The site on this target, a MmcQ/YjbR family DNA-binding protein from Bacteroidota, poses a mixed chemical problem. Aromatic rings and a methionine lie among lysines and other polar groups, many of them on loops, so a binder has to cover greasy surface while finding partners for the polar atoms it takes out of water.

The target sequence is: MNIEDFRTYCLSFKGAYEKMPFEKAASAYDRNLLVFCVAEKWFCFVNVETFDFCNIKCAPDRIVDLQERYEGVTPAYHMNKKHWISVHFDKDVPDRTIEDLVKQSYDLVAASLPKKERAALQTP

The binder is a nanobody that starts as: QLQLVESGGGLVQAGGSLRLSCTASGSYDQMGWFRQGPGKEREFVAYIFGDDGAIYYADSVKGRFTISRDNAKNTLYLQMNSLKSEDTAVYYCAALEDSYSSRMVWGKGTRVTVSS

Predicted complex (target, then binder):
Amino acid sequence: MNIEDFRTYCLSFKGAYEKMPFEKAASAYDRNLLVFCVAEKWFCFVNVETFDFCNIKCAPDRIVDLQERYEGVTPAYHMNKKHWISVHFDKDVPDRTIEDLVKQSYDLVAASLPKKERAALQTP
Amino acid sequence: QLQLVESGGGLVQAGGSLRLSCTASGSYDQMGWFRQGPGKEREFVAYIFGDDGAIYYADSVKGRFTISRDNAKNTLYLQMNSLKSEDTAVYYCAALEDSYSSRMVWGKGTRVTVSS
Repeated sequence: MNIEDFRTYCLSFKGAYEKMPFEKAASAYDRNLLVFCVAEKWFCFVNVETFDFCNIKCAPDRIVDLQERYEGVTPAYHMNKKHWISVHFDKDVPDRTIEDLVKQSYDLVAASLPKKERAALQTP
Repeated sequence: QLQLVESGGGLVQAGGSLRLSCTASGSYDQMGWFRQGPGKEREFVAYIFGDDGAIYYADSVKGRFTISRDNAKNTLYLQMNSLKSEDTAVYYCAALEDSYSSRMVWGKGTRVTVSS
């Protein structure tokens, strides 16, 4: 799975959009953080230059089991480790599992939205 | 609900210094400073990630500005040295409310004017 395939997948979720909040950062690495959002909340981010891992929300009660099961699931980059994990593209996590985990992150974030915003995502 | 209040803005001569403060009413994972100059879009200035303490700076301010925070006081600082006219802007504090919410919250801003 390449970066364009990954972007297309993340943007396929209802209400999903992307932004690059640090595009003017001094470090080239930091400038390349691409963030996927729904209703102003982050659900996934990735470095588009290195494309080595993505960072997603995860249910706290699943984090330890995922990290023990997969070498490619590590403690979160930058984000609170109680709610976020890093999922590596180049290790032992199958592409289908990466996609399932990203979808679960989107679902967690969407479910956490206030009632009005959740209703807006459900419009036909 | 997280409330952010900026202070410390004002008029300063080019080459001078100014320190901005932002006091948060509650807990936060991450905080940063953004700014909006006249007729420009809001732009990133400096950002601190809460968990690993990583600090990002915009290229235009690196080496001149220092971001820091005092967790005991829920206060974020921006020390601005060697100020230039290009630094004239409204400076906004921003934070992620907590790791659960992941929603960005913004302060009302504090104006900085750098005179030649």

Numbering runs sequentially along each chain, without antibody conventions. All structures and outcomes here come from computation, and none has been measured. Each round mutates the working design, the best variant so far, and is judged against it.

Round 1 is Y100P. Binder Y100 hydrogen-bonds through its backbone to K57, on a target strand. Predicted affinity falls, and the variant has no reliable pose. Proline restricts the backbone, which may not suit the binder loop in its present setting.

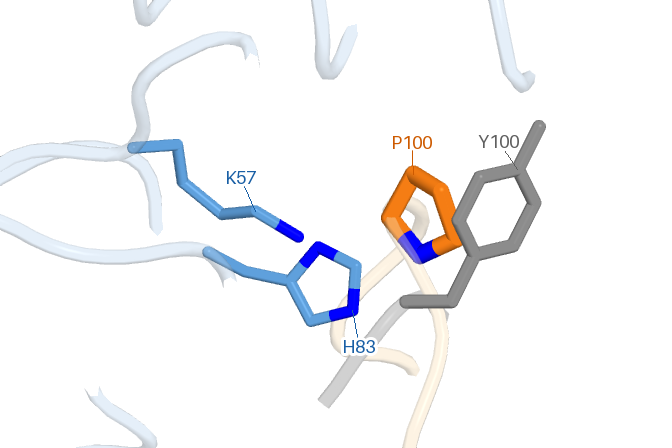
Y100P is shown with target K57 and H83, the old side chain in gray, the new one in orange and target residues in blue. Each close-up shows one of several predicted models, with close polar atoms joined by dashes; some don't hold up in repeat predictions, and the text doesn't count them.

Round 2, D52Y, replaces an aspartate that rests against target loop residue H78 and hydrogen-bonds to its side chain and backbone. The variant ranks far lower and cannot be placed with confidence. A bulky ring probably cannot reproduce those close polar contacts.

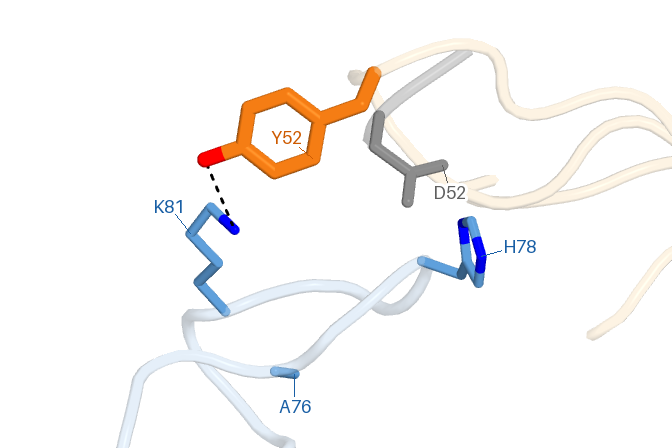
D52Y is shown with target A76, H78 and K81.

Round 3 is F49N, at a ring lying against target F22 and H78. It is predicted to weaken binding greatly, and no convincing complex emerges. A small amide is presumably poor cover for these aromatic side chains.

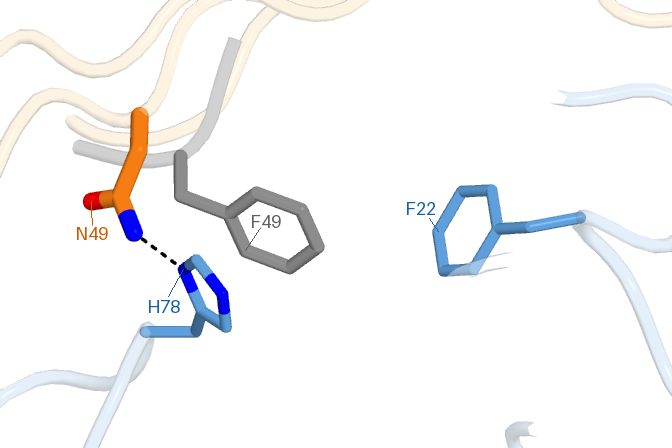
F49N is shown with target F22 and H78.

In round 4, D51F replaces the salt-bridge partner of target K81. It comes out behind in the prediction, with its placement uncertain. Phenylalanine may give up the charge pair without offering a polar contact in return.

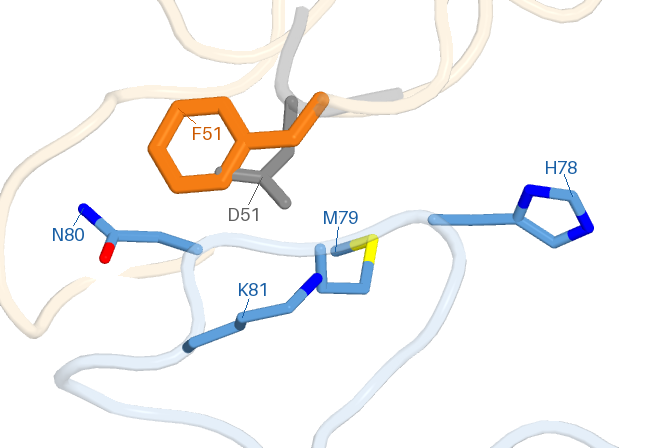
D51F is shown with target H78, M79, N80 and K81.

Round 5 is D51I+R103E. Binder D51 pairs with target K81, while R103 lies against the like-charged target K41 and forms a salt bridge with E117 on a helix. Predicted affinity falls sharply, leaving no dependable pose. Losing both salt bridges could explain this, but the mutations cannot be judged separately.

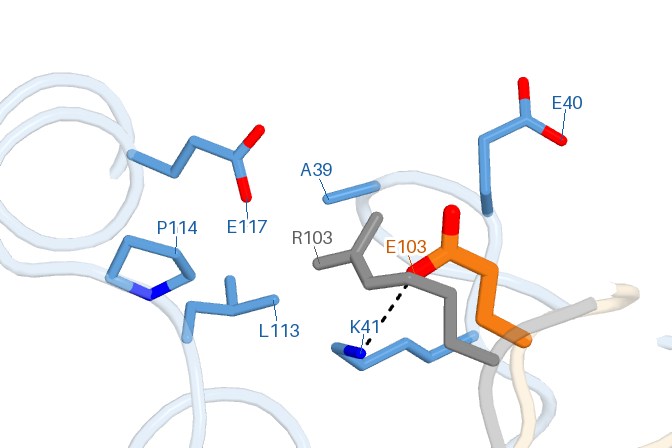
R103E is shown with target residues including E40, K41 and E117.

Round 6, S102W, changes a serine that only grazes target E40, K41, W42, K57 and W84. The variant is a far poorer predicted binder, with no settled pose. There is probably too little room here for an indole.

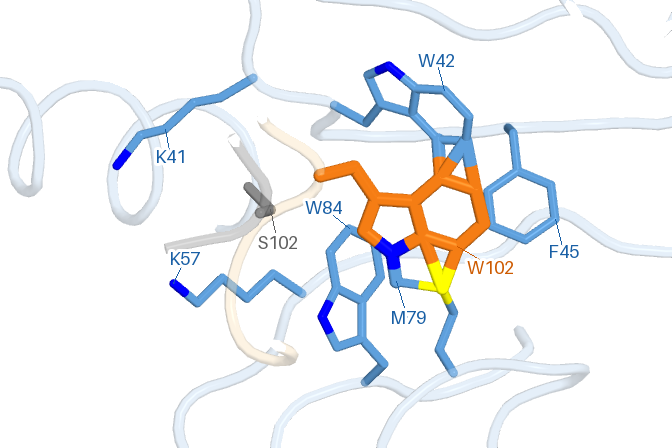
S102W is shown with target residues including W42, K57 and W84.

Round 7 tries Y47L, at another ring resting on target F22. It ranks far lower, and its docking is uncertain. Leucine is also hydrophobic, so the ring's shape and reach may be what matter.

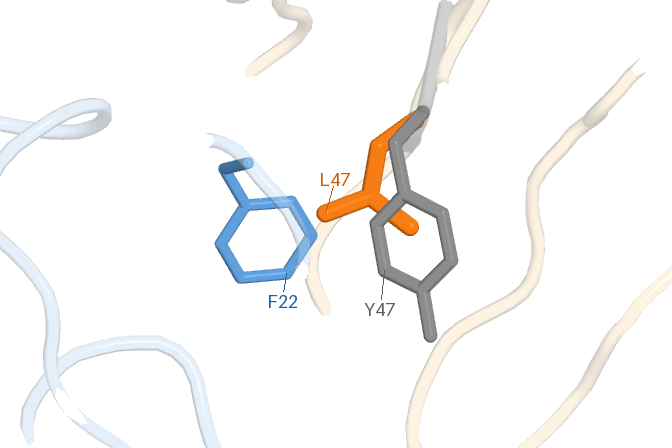
Y47L is shown with target F22.

Round 8 is Q30I+Y100Q. Binder Q30 touches target M79, and Y100 has its backbone bond to target K57. The pair is predicted to weaken binding. With no trustworthy pose, the contacts cannot tell us which mutation is responsible.

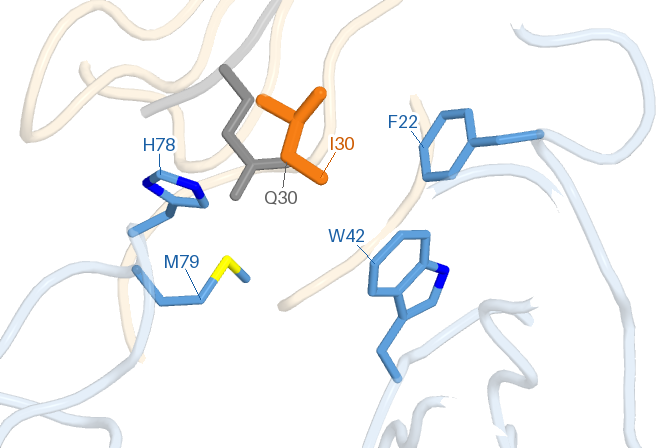
Q30I is shown with target F22, W42, H78 and M79.

Round 9, still on the starting sequence, is D29E+Q30S. Binder D29 only brushes target N80, and Q30 leans on the neighbouring M79. Predicted affinity rises sharply, and this becomes the working design. E29 now lies against M79 and N80 and hydrogen-bonds to the N80 backbone, while S30 makes no steady contact. Elsewhere, binder L96 meets target W42, S102 pairs backbone to backbone with W42, and the S99 backbone bonds to target K57, although D52 loses its bond to the target H78 backbone. Glutamate's extra reach and serine's smaller bulk may together let the binder seat more closely, but neither can take the credit alone.

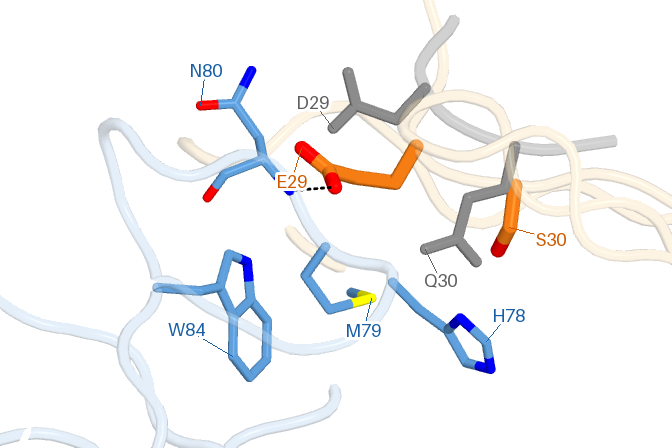
D29E+Q30S is shown with target H78, M79, N80 and W84.

Round 10 applies Y100P to this background, where the tyrosine touches target H83 as well as bonding to K57. It comes out ahead in the prediction and is kept. Proline gives up H83 but retains the backbone bond. The side chains of binder S99 and S102 now bond to K57, while the S99 backbone bond to K57 and an S102 bond to the target W42 backbone are lost. Since the same mutation ranked lower in round 1, proline's rigidity seems to help only when the surrounding loop is suitably seated.

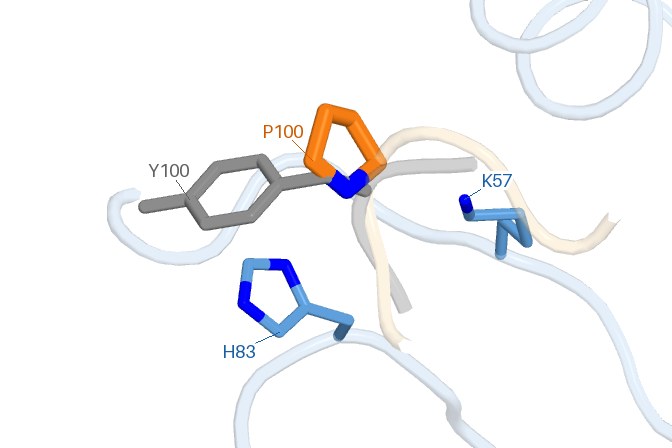
Y100P is shown with target K57 and H83.

Round 11 is F49H+S99Q. Binder F49 now covers target F22, H78 and M79, while S99 bonds to target K57 and touches H83. The variant ranks far lower and has no reliable pose. A more polar ring at 49, a longer side chain at 99, or both could be responsible.

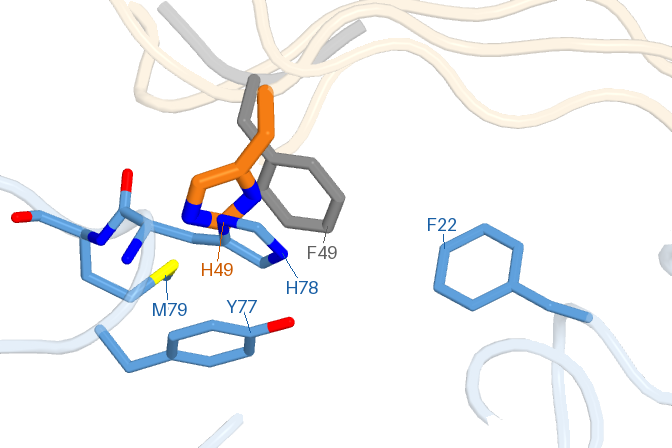
F49H, with the variant laid onto the earlier design's pose, is shown with target F22, Y77, H78 and M79.

In round 12, D51Y replaces an aspartate that touches target M79 and pairs with K81. It is predicted to strengthen binding and is carried forward. Y51 lies against M79 and N80 and hydrogen-bonds to N80. Binder D98 also gains a bond to target N80, E29 no longer rests against that residue, and S99 switches its bond from target K57 to W84. The salt bridge thus appears replaceable when other contacts compensate. The hydroxyl may explain the contrast with D51F, though the backgrounds also differ.

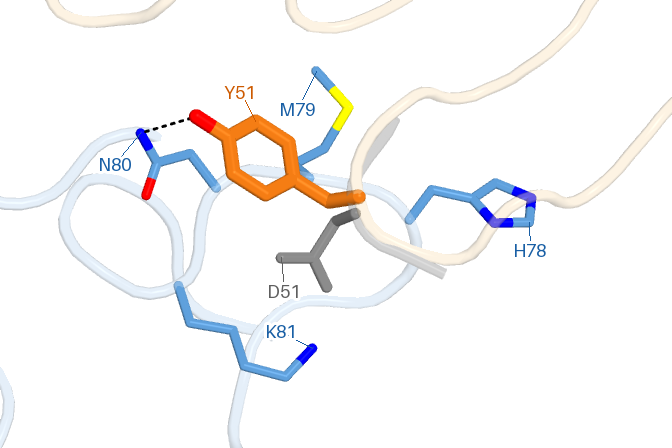
D51Y is shown with target H78, M79, N80 and K81.

Round 13, S99T, adds a methyl group to the serine that touches target H83 and bonds to W84. Predicted affinity falls. T99 keeps the H83 contact, but the W84 bond disappears, as does the bond from binder D98 to target N80. Branching probably disturbs the local hydrogen-bond geometry.

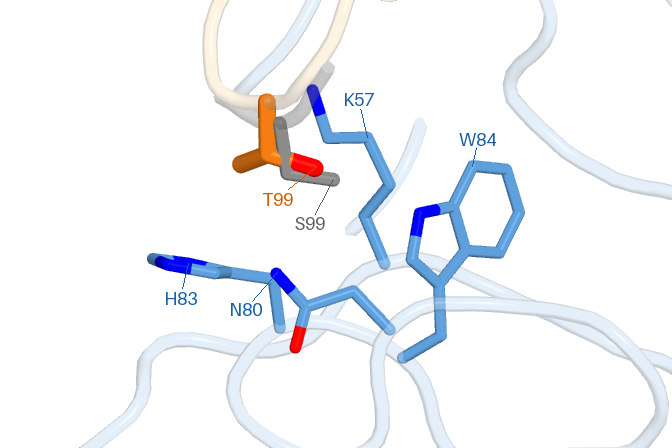
S99T is shown with target K57, N80, H83 and W84.

Round 14 is E29D, at a glutamate that rests on target M79 and bonds to W84 and the N80 backbone. The variant is a far poorer predicted binder. D29 scarcely reaches these residues, and binder S102 trades its bond to target K57 for one to the W42 backbone. With charge unchanged and S30 still present, side-chain length is the likely explanation.

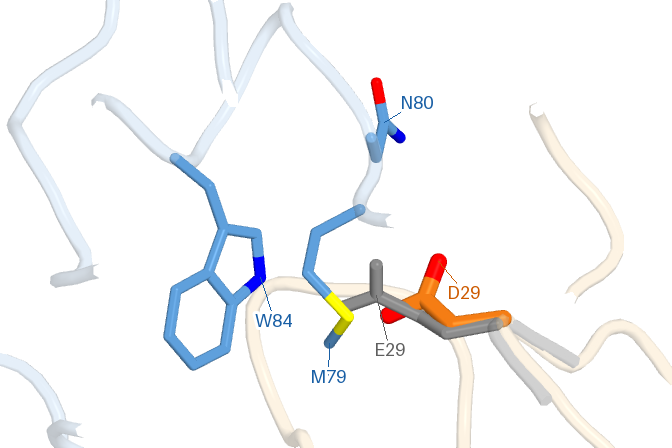
E29D is shown with target M79, N80 and W84.

Round 15 tries F49N on the working design, where the ring contacts target F22, H78 and M79. It comes out far behind in the prediction, without a credible pose. As in round 3, an amide seems unable to stand in for the ring.

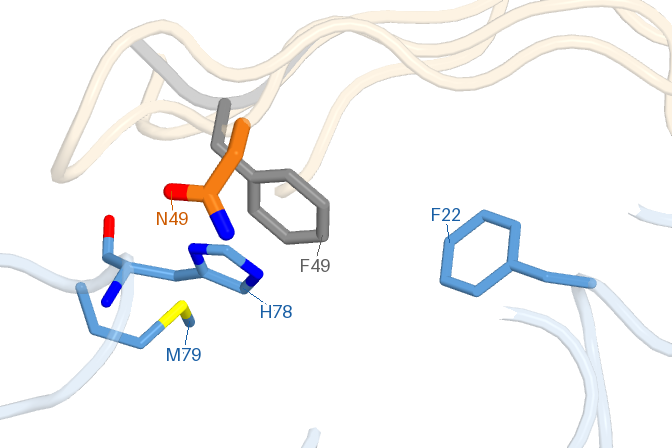
F49N, with the variant laid onto the earlier design's pose, is shown with target F22, H78 and M79.

Round 16 is D52R, at the aspartate that still touches and hydrogen-bonds to target H78. Predicted affinity falls steeply, and the binder's placement is uncertain. Arginine, like tyrosine earlier, is much larger and lacks the carboxylate, so either size or chemistry could be at fault.

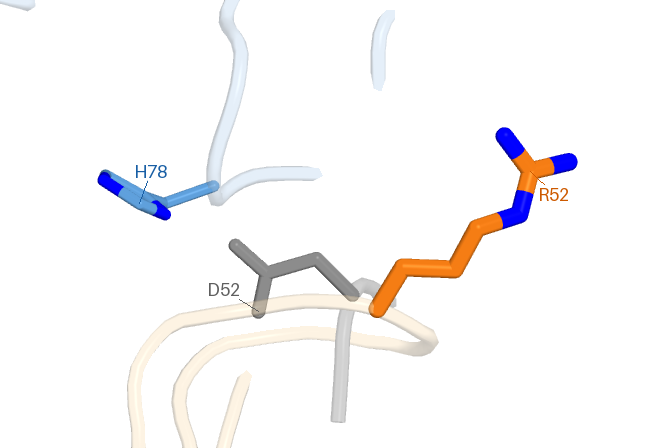
D52R is shown with target H78.

The best design overall is the round 12 variant, D29E+Q30S+D51Y+Y100P. It is a far better predicted binder than the start and has a confidently modelled interface.

Its sequence is: QLQLVESGGGLVQAGGSLRLSCTASGSYESMGWFRQGPGKEREFVAYIFGYDGAIYYADSVKGRFTISRDNAKNTLYLQMNSLKSEDTAVYYCAALEDSPSSRMVWGKGTRVTVSS

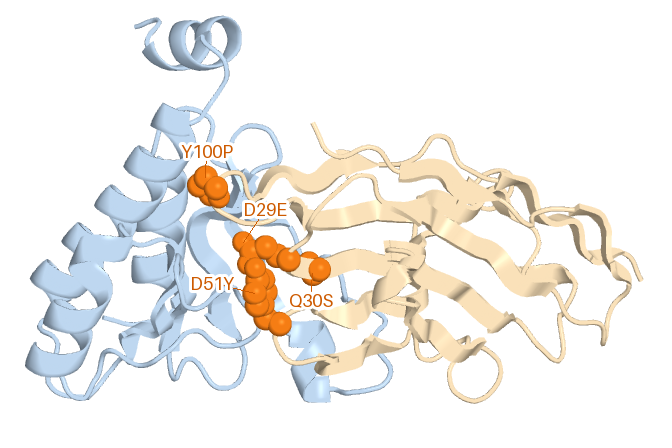
The whole final complex is shown with the target in pale blue, the binder in pale orange and the side chains that differ from the start as orange spheres.

For this target, the predictions favor aromatic cover over F22 and H78, supplied by binder F44, Y47, F49 and Y56, with a compact aspartate at 52 bonding to H78. At target M79 and N80, they favor side chains that both reach the surface and hydrogen-bond to it: glutamate at binder 29, alongside serine at 30, and tyrosine at 51. Against the target strands bearing W42, K57 and W84, they favor small serines at binder 99 and 102, with proline at 100 once E29 and S30 are present. Salt bridges from binder E43 to target K24 and from R103 to target E117 persist, though neither is tested alone. The changes to avoid are removing the rings at binder 47 or 49, shortening 29, and adding bulk at 52, 99 or 102.